# Binder Design Against a Pyridoxamine 5'-Phosphate Oxidase Family Protein

The target is a pyridoxamine 5'-phosphate oxidase family protein from Bacillota.

Target sequence: MEKCFTNITDDLTDFILSQKMFFVGTAPNTEDKVHISPKGYDTLKIINENKILYLDFFGSENDTARHLNQSRKITLMWYSFDSEQCILRAFGNGKVISKGTDDFNRLLKQHFNTYNEKETRQIFEIKIHKLVTTCEVGVPIMKYEKDRDTLHKAAEVMFIKNPAGKLLSKIFDFTNSKKIK

Starting minibinder: SILKIQILIVKTTTALTVMIINKMMEKIRKTDGGSEKGKEMLENLQMMYEKTAIQGVIEVDRLKEKLAKQ

This is the structural model for those sequences.
């Protein structure tokens, strides 16, 4: 059964915060391609009944931000992969809060203080005006295993002040075989 | 093991490439960072920088999985 809401209720909050991932849909004004991006980690914060923030990392194409600078329309989607058969879509308008601005620094400190700023790219601020729940019986049940650590490791590579010196030191030690047996 | 050597080679190649791209971006910021052409170059180099780091990590992880299966 489909249900429509104009704000994020307590039950919707519980559902959203229990999910390990969500999906972000955007479209440009002038391009023919819709962009869909899966998002994980604990990057989404519900600020109030009509406002969500999510933290964006480096590493992927920056299409969400490019689209929001043209058309502010954005859809978030959650799906329960456990025994609850629910799809939630939230429809709204998004704003890019760029790294290096006072707003970014304030929001990062206030809502995302557990993340290393060097891993971050931007924050998306989303004003939600409609939510829709639907029952879906065709999507499989899955079990959460773990988060990937690829982005964290990549950030370590990018932000080592002398990465060539550090890695070359390891090469010279290895190739000289001082530690073999 | 050959896999341990391959892992070190990938780590080294990744770090060197990341360092070179970062130095290219620093030079452009000093000389051309305010122009539209300079901003476009910086955006492209930033993408290459991030992609290089991520692909290096992915390849090291793949090789480590192969090593663990030996």
């Amino acid at each position: 059964m489909e249900k429509c809401f104009t704000n994020i209720t307590d039950d919707l909050t519980d559902f959203i915060l229990s999910q390990k991932m969500f999906f972000v849909g955007t479209a440009p004004n002038t391009e023919d391609k819709v962009h869909i991006s899966p998002k994980g980690y604990d990057t989404l914060k519900i600020i109030n009944e009509n406002k969500i923030l999510y933290l964006d990392f480096f590493g992927s194409e920056n299409d969400t931000a490019r689209h929001l600078n043209q058309s502010r329309k954005i859809t978030l989607m959650w799906y329960s992969f456990d025994s609850e058969q629910c799809i939630l879509r939230a429809f709204g308008n998004g704003k890019v809060i760029s790294k290096g601005t006072d707003d970014f620094n304030r929001l990062l400190k206030q809502h995302f203080n557990t993340y290393n700023e060097k891993e971050t790219r931007q924050i998306f601020e989303i004003k939600i005006h409609k939510l829709v729940t639907t029952c879906e019986v065709g999507v499989p049940i899955m079990k959460y295993e773990k988060d990937r650590d690829t982005l964290h490791k990549a950030a370590e590579v990018m932000f080592i002040k002398n990465p060539a010196g550090k890695l070359l030191s390891k090469i010279f030690d290895f190739t000289n075989s001082k530690k073999i047996k | 093991s050959i896999l341990k050597i391959q892992i070190l080679i990938v780590k080294t190649t990744t770090a060197l490439t990341v360092m070179i791209i970062n130095k290219m971006m620093e030079k452009i910021r000093k000389t051309d960072g305010g122009s539209e052409k300079g901003k476009e170059m910086l955006e492209n180099l930033q993408m290459m920088y991030e992609k290089t780091a991520i692909q290096g990590v992915i390849e090291v992880d793949r090789l480590k999985e192969k090593l663990a299966k030996q």

All structures and binding effects described here are computed predictions, not experimental observations.

## 1. L16→K/M19→W/Y49→F

This step models L16→K/M19→W/Y49→F, which appears to enhance binding over the starting design and becomes the reference for comparison. In binder helix 1, L16 and M19 both rest against target A164; their replacements turn to P163, which W19 contacts and K16 only grazes. In helix 2, F49 stays against target M158 but lacks the hydroxyl that bonds to its backbone.

The binder also shifts: its K11 gains target L168 and F172, its T14 gains F172, and its L8 leaves I171. This new nonpolar contact may explain the gain, but no single edit can be credited.

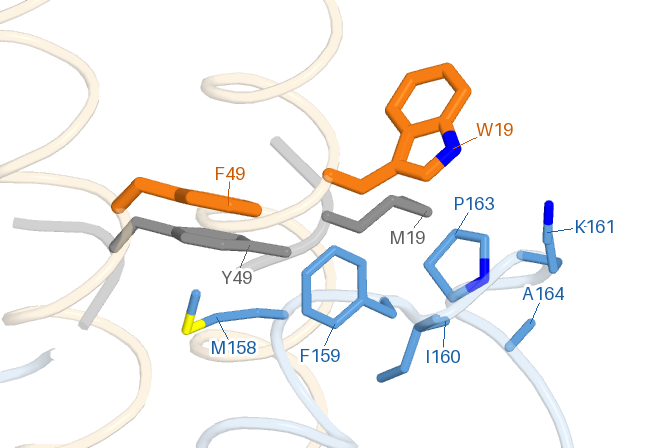
M19→W/Y49→F near target M158, P163 and A164, with old side chains in gray, new ones in orange and target residues in blue. Only one of the repeated predictions is pictured each time, with dashes for its possible hydrogen bonds; only those that persist from model to model count as bonds in the text.

## 2. T12→V/V57→I

The T12→V/V57→I variant looks like a far worse binder than the reference in the prediction, and is discarded. Binder T12 only brushes target L168, whereas V57, in helix 2, sits among T150, K153, A154 and F172. The variant cannot be placed reliably, so its contacts are unknown. An extra carbon at the enclosed position 57 may cause crowding, although the edits are not separated.

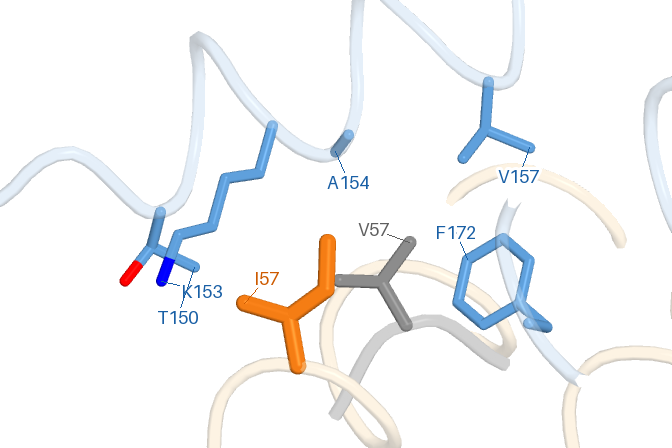
V57→I beside target T150, K153, A154 and F172.

## 3. E50→T/K64→W

Consider E50→T/K64→W. Predicted affinity falls sharply, and the reference stands. Binder E50 lies against target F58 and M158 and hydrogen-bonds to the backbone of loop residue G59. The shorter threonine touches F58 and G59 but loses that bond and M158. Further along helix 2, W64 trades a salt bridge with target D173 for contact with T175. Either lost polar interaction could contribute.

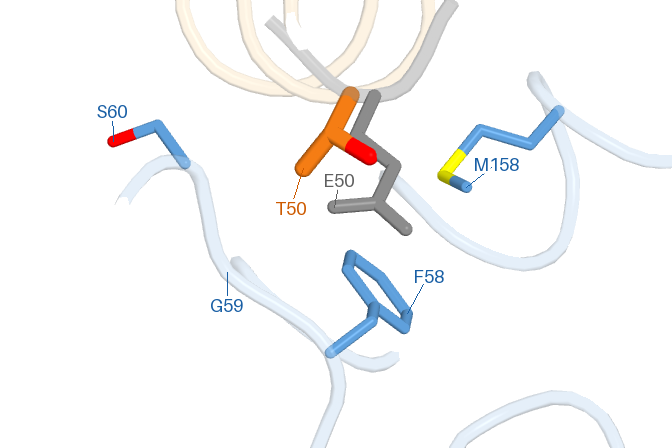
E50→T beside target F58, G59 and M158.

## 4. I54→Y/V57→E

Evaluation of I54→Y/V57→E predicts that it hurts binding severely, so neither edit is kept. Binder I54 nestles against target F58, G59 and L151, one helical turn from V57. No dependable arrangement emerges for the variant. Plausibly, tyrosine is too bulky for this site, or glutamate pays too much to shed water where valine fits.

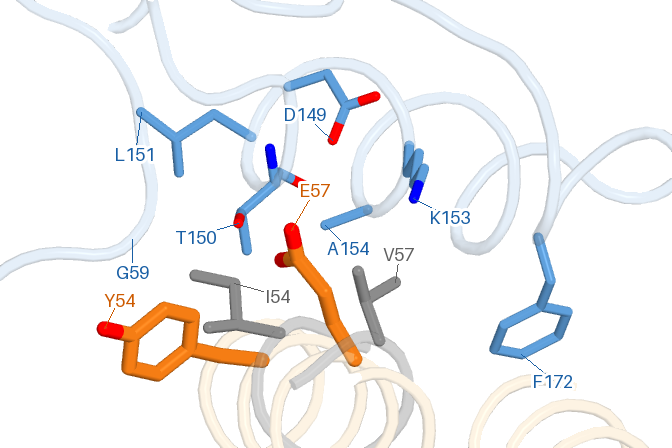
I54→Y/V57→E overlaid on the earlier design's pose, near target G59, L151, K153 and A154.

## 5. K11→I/E50→F/I54→L

Modeled next is K11→I/E50→F/I54→L, which appears to impair binding greatly and is dropped. Binder K11 contacts target L168 and F172 and pairs with D173. Isoleucine cannot form that salt bridge, phenylalanine at binder position 50 cannot hydrogen-bond to target G59, and leucine branches differently from I54. With no trustworthy structure for the variant, these possible costs cannot be told apart.

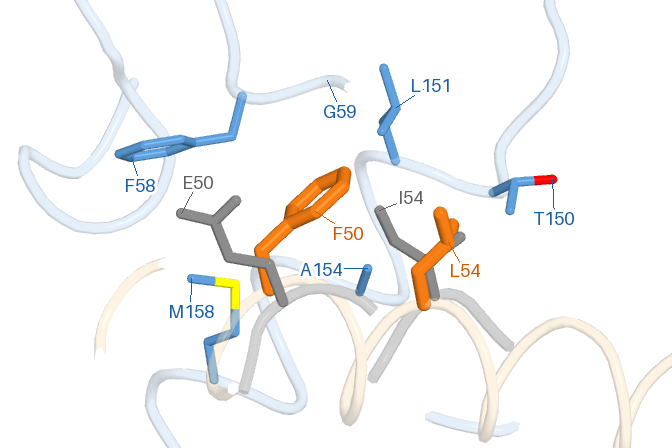
E50→F/I54→L near target F58, G59, L151 and M158.

## 6. K11→E

The K11→E variant is predicted to be a better binder than the reference, and replaces it. Glutamate keeps the contact with target F172 but gives up L168 and the salt bridge to D173. The contacts do not explain the improvement, though they show that this salt bridge is dispensable in the model.

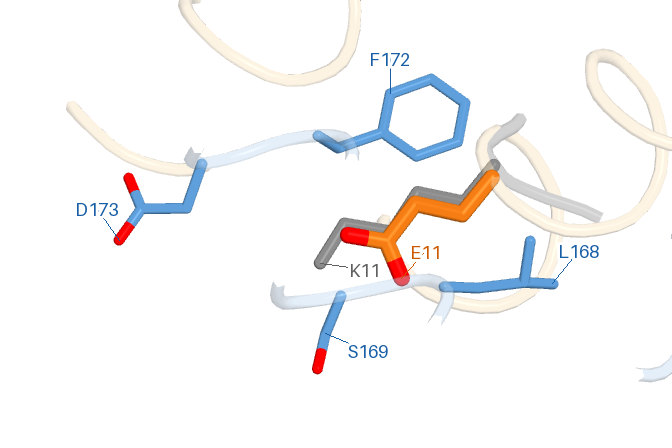
K11→E near target L168, F172 and D173.

## 7. A15→V

With A15→V, computed affinity is neither clearly raised nor lowered, and the edit is not retained. In binder helix 1, A15 touches target P163 and L168. Valine keeps L168 and exchanges P163 for I160 and F172, while binder K51 gains a salt bridge to target E61. The site accepts a larger nonpolar side chain without evident reward in this pose.

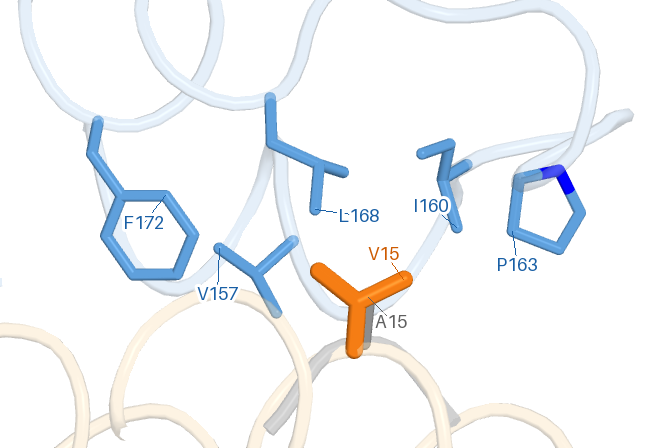
A15→V among target I160, P163, L168 and F172.

## 8. W19→I

Binding is evaluated for W19→I, which is predicted neither to help nor to hurt appreciably; tryptophan stays. Binder W19 rests on target P163 and hydrogen-bonds to the K161 backbone. Isoleucine loses the bond but lies along the target from I160 to P163, and binder A15 gains I160. Broader nonpolar contact may offset the lost bond.

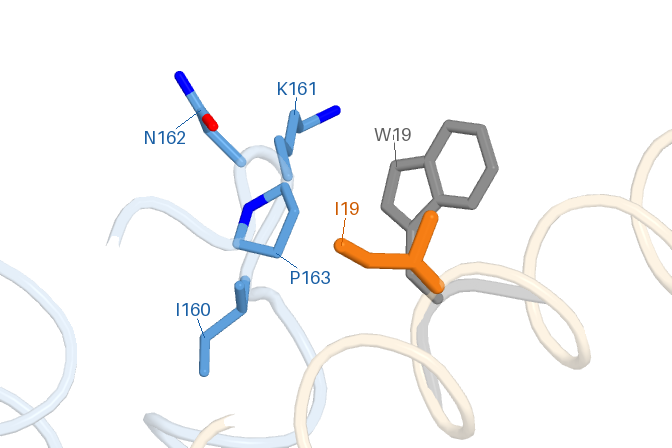
W19→I beside target I160, K161, N162 and P163.

## 9. A15→V/K16→L

The modeled pair A15→V/K16→L appears to enhance binding and becomes the reference. Binder V15 meets target I160 and L167 in place of P163 and L168. K16 only skims target P163, and the restored leucine has no persistent partner.

The pose changes again. Binder E11, T14 and V57 all leave target F172, while L8 gains K170 and F174, and E11 gains K170. Because A15→V alone is neutral, the benefit seems to require K16→L, alone or in combination, perhaps through this repositioning.

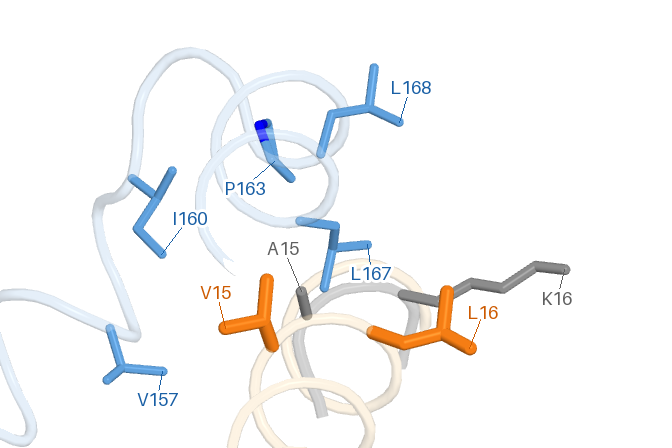
A15→V/K16→L near target I160, P163, L167 and L168.

## 10. E50→V

The E50→V variant looks like a worse binder in the model and is set aside. Valine still touches target F58 and M158 and lies against G59, but cannot hydrogen-bond to its backbone. Binder I54 also loses target F58, G59 and L151. This isolated edit suggests that glutamate anchors helix 2 to the loop and helps seat I54.

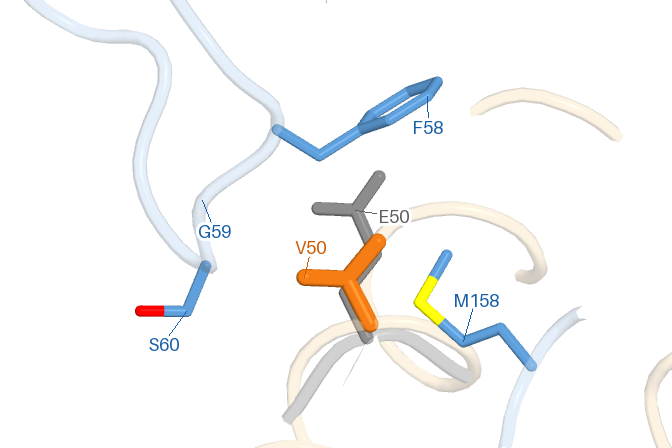
E50→V beside target F58, G59 and M158.

## 11. K4→V/L8→F/E50→D

Consider K4→V/L8→F/E50→D. Expected affinity is much lower, and the reference is unchanged. Binder V4 makes firmer contact with target F174 than lysine does, but F8 abandons K170 and F174 for I171. D50 retains target F58 and M158 without the G59 hydrogen bond. Aspartate keeps the charge but is one carbon shorter, so reach may matter, although the helix 1 edits could share the blame.

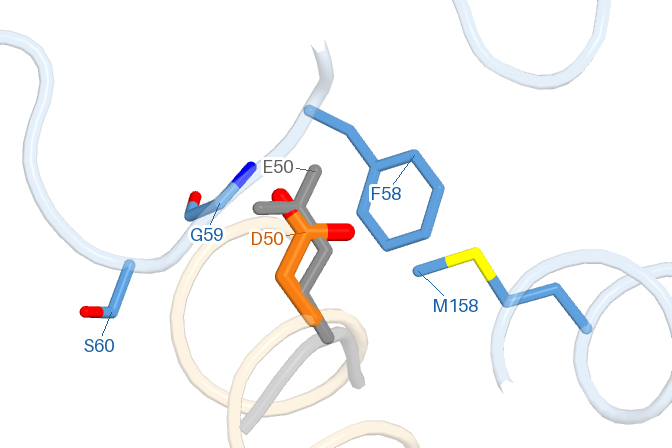
E50→D beside target F58, G59 and M158.

## 12. T12→I/V15→I/K51→R

Evaluation of T12→I/V15→I/K51→R predicts that it helps binding, and all three edits carry forward. Binder I12 keeps threonine's contact with target L167 and adds I171; I15 keeps I160 and L167 and adds K170. R51 only grazes target E61, with which lysine forms a salt bridge. Fuller hydrophobic coverage of the target helix is the likeliest explanation, though no edit is isolated.

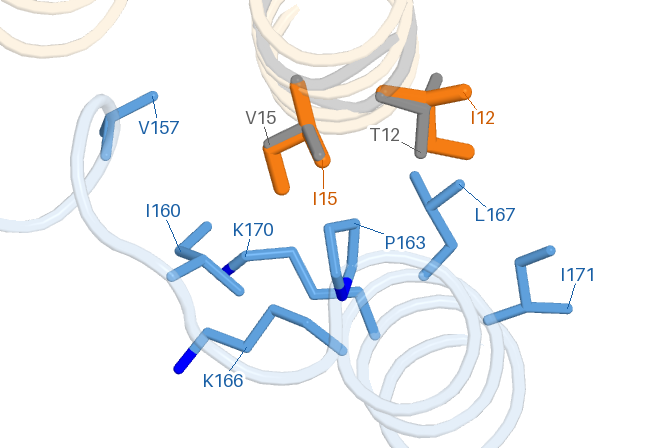
T12→I/V15→I near target I160, L167, K170 and I171.

## 13. I12→K/I54→Y/V57→R

Here the model takes I12→K/I54→Y/V57→R, which appears to impair binding drastically and is rejected. No credible placement is found. Lysine brings charge to where binder I12 meets target L167 and I171, tyrosine again enlarges position 54, and arginine puts a long cation near target K153. Any of these could disrupt the fit.

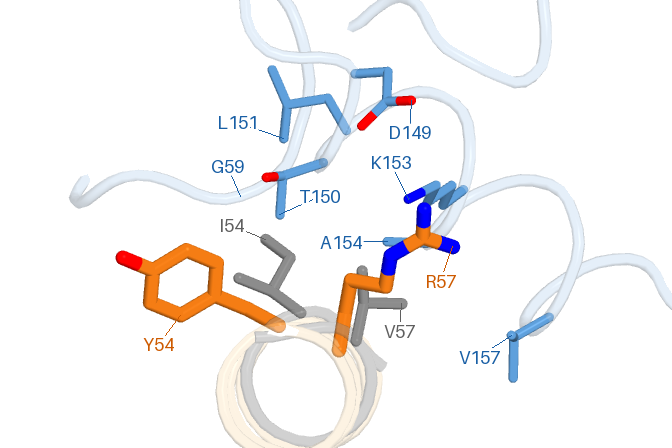
I54→Y/V57→R overlaid on the earlier design's pose, near target G59, L151, K153 and A154.

## 14. K4→T

The K4→T variant is predicted to bind about as well as the reference, which is retained. Near the binder's N-terminus, lysine brushes target F174 and S177, and threonine brushes only F174. Such marginal contact probably contributes little either way.

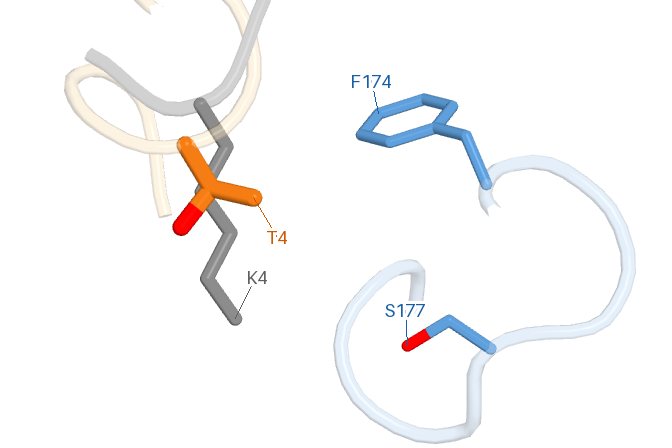
K4→T near target F174 and S177.

## 15. L16→D/I54→E

With L16→D/I54→E, predicted affinity drops steeply and the position of the binder becomes uncertain; neither edit is kept. In the reference, binder L16 now lies against target L167, and I54 against F58, G59 and L151. Both edits put carboxylates on largely nonpolar surfaces. Since position 16 accommodates charged lysine in an earlier pose, position 54 is the stronger suspect, but this remains an inference.

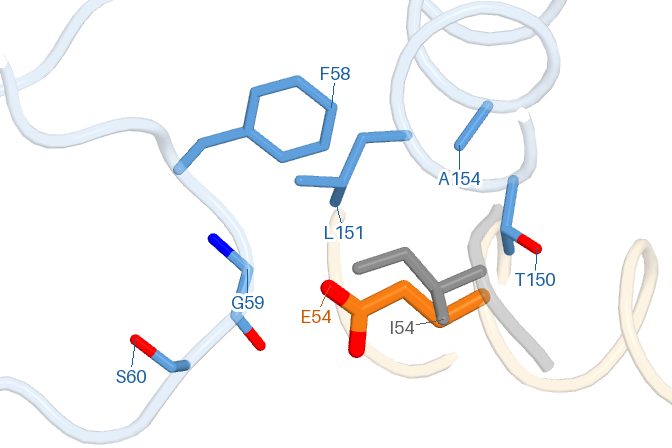
I54→E overlaid on the earlier design's pose, near target F58, G59 and L151.

## What the target favors

The best design comes from step 12 and differs from the start by K11→E/T12→I/A15→I/M19→W/Y49→F/K51→R. It is predicted to bind far better than the starting design, with a confidently modeled interface.

Final minibinder: SILKIQILIVEITTILTVWIINKMMEKIRKTDGGSEKGKEMLENLQMMFERTAIQGVIEVDRLKEKLAKQ

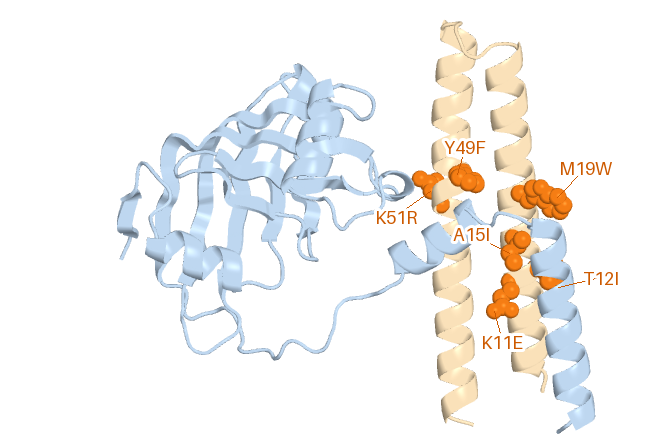
The final complex, with the target in pale blue, the binder in pale orange and side chains that differ from the start as orange spheres.

On binder helix 1, the predictions favor a hydrophobic face. I5 and L8 meet target F174, while I12, I15, L16 and W19 surround L167, extending to I160, P163, A164 and I171. Binder V18 touches target V157, and E11 forms a salt bridge with K170. Position 4 tolerates threonine, and position 19 tolerates isoleucine in an earlier pose.

On helix 2, they favor conserving the core. Binder F49 and A53 cover target M158, E50 hydrogen-bonds to the G59 backbone, I54 fits against F58 and L151, and V57 sits among T150, K153 and A154. Nearby, binder D61 pairs with target K153.

The predictions argue against shortening E50 or making it nonpolar, and against bulk, charge or even modest changes of shape at binder positions 54 and 57. Those two positions are never edited alone, but every variant altering either loses a reliable pose. The favored binder keeps this compact core and builds nonpolar contact along helix 1.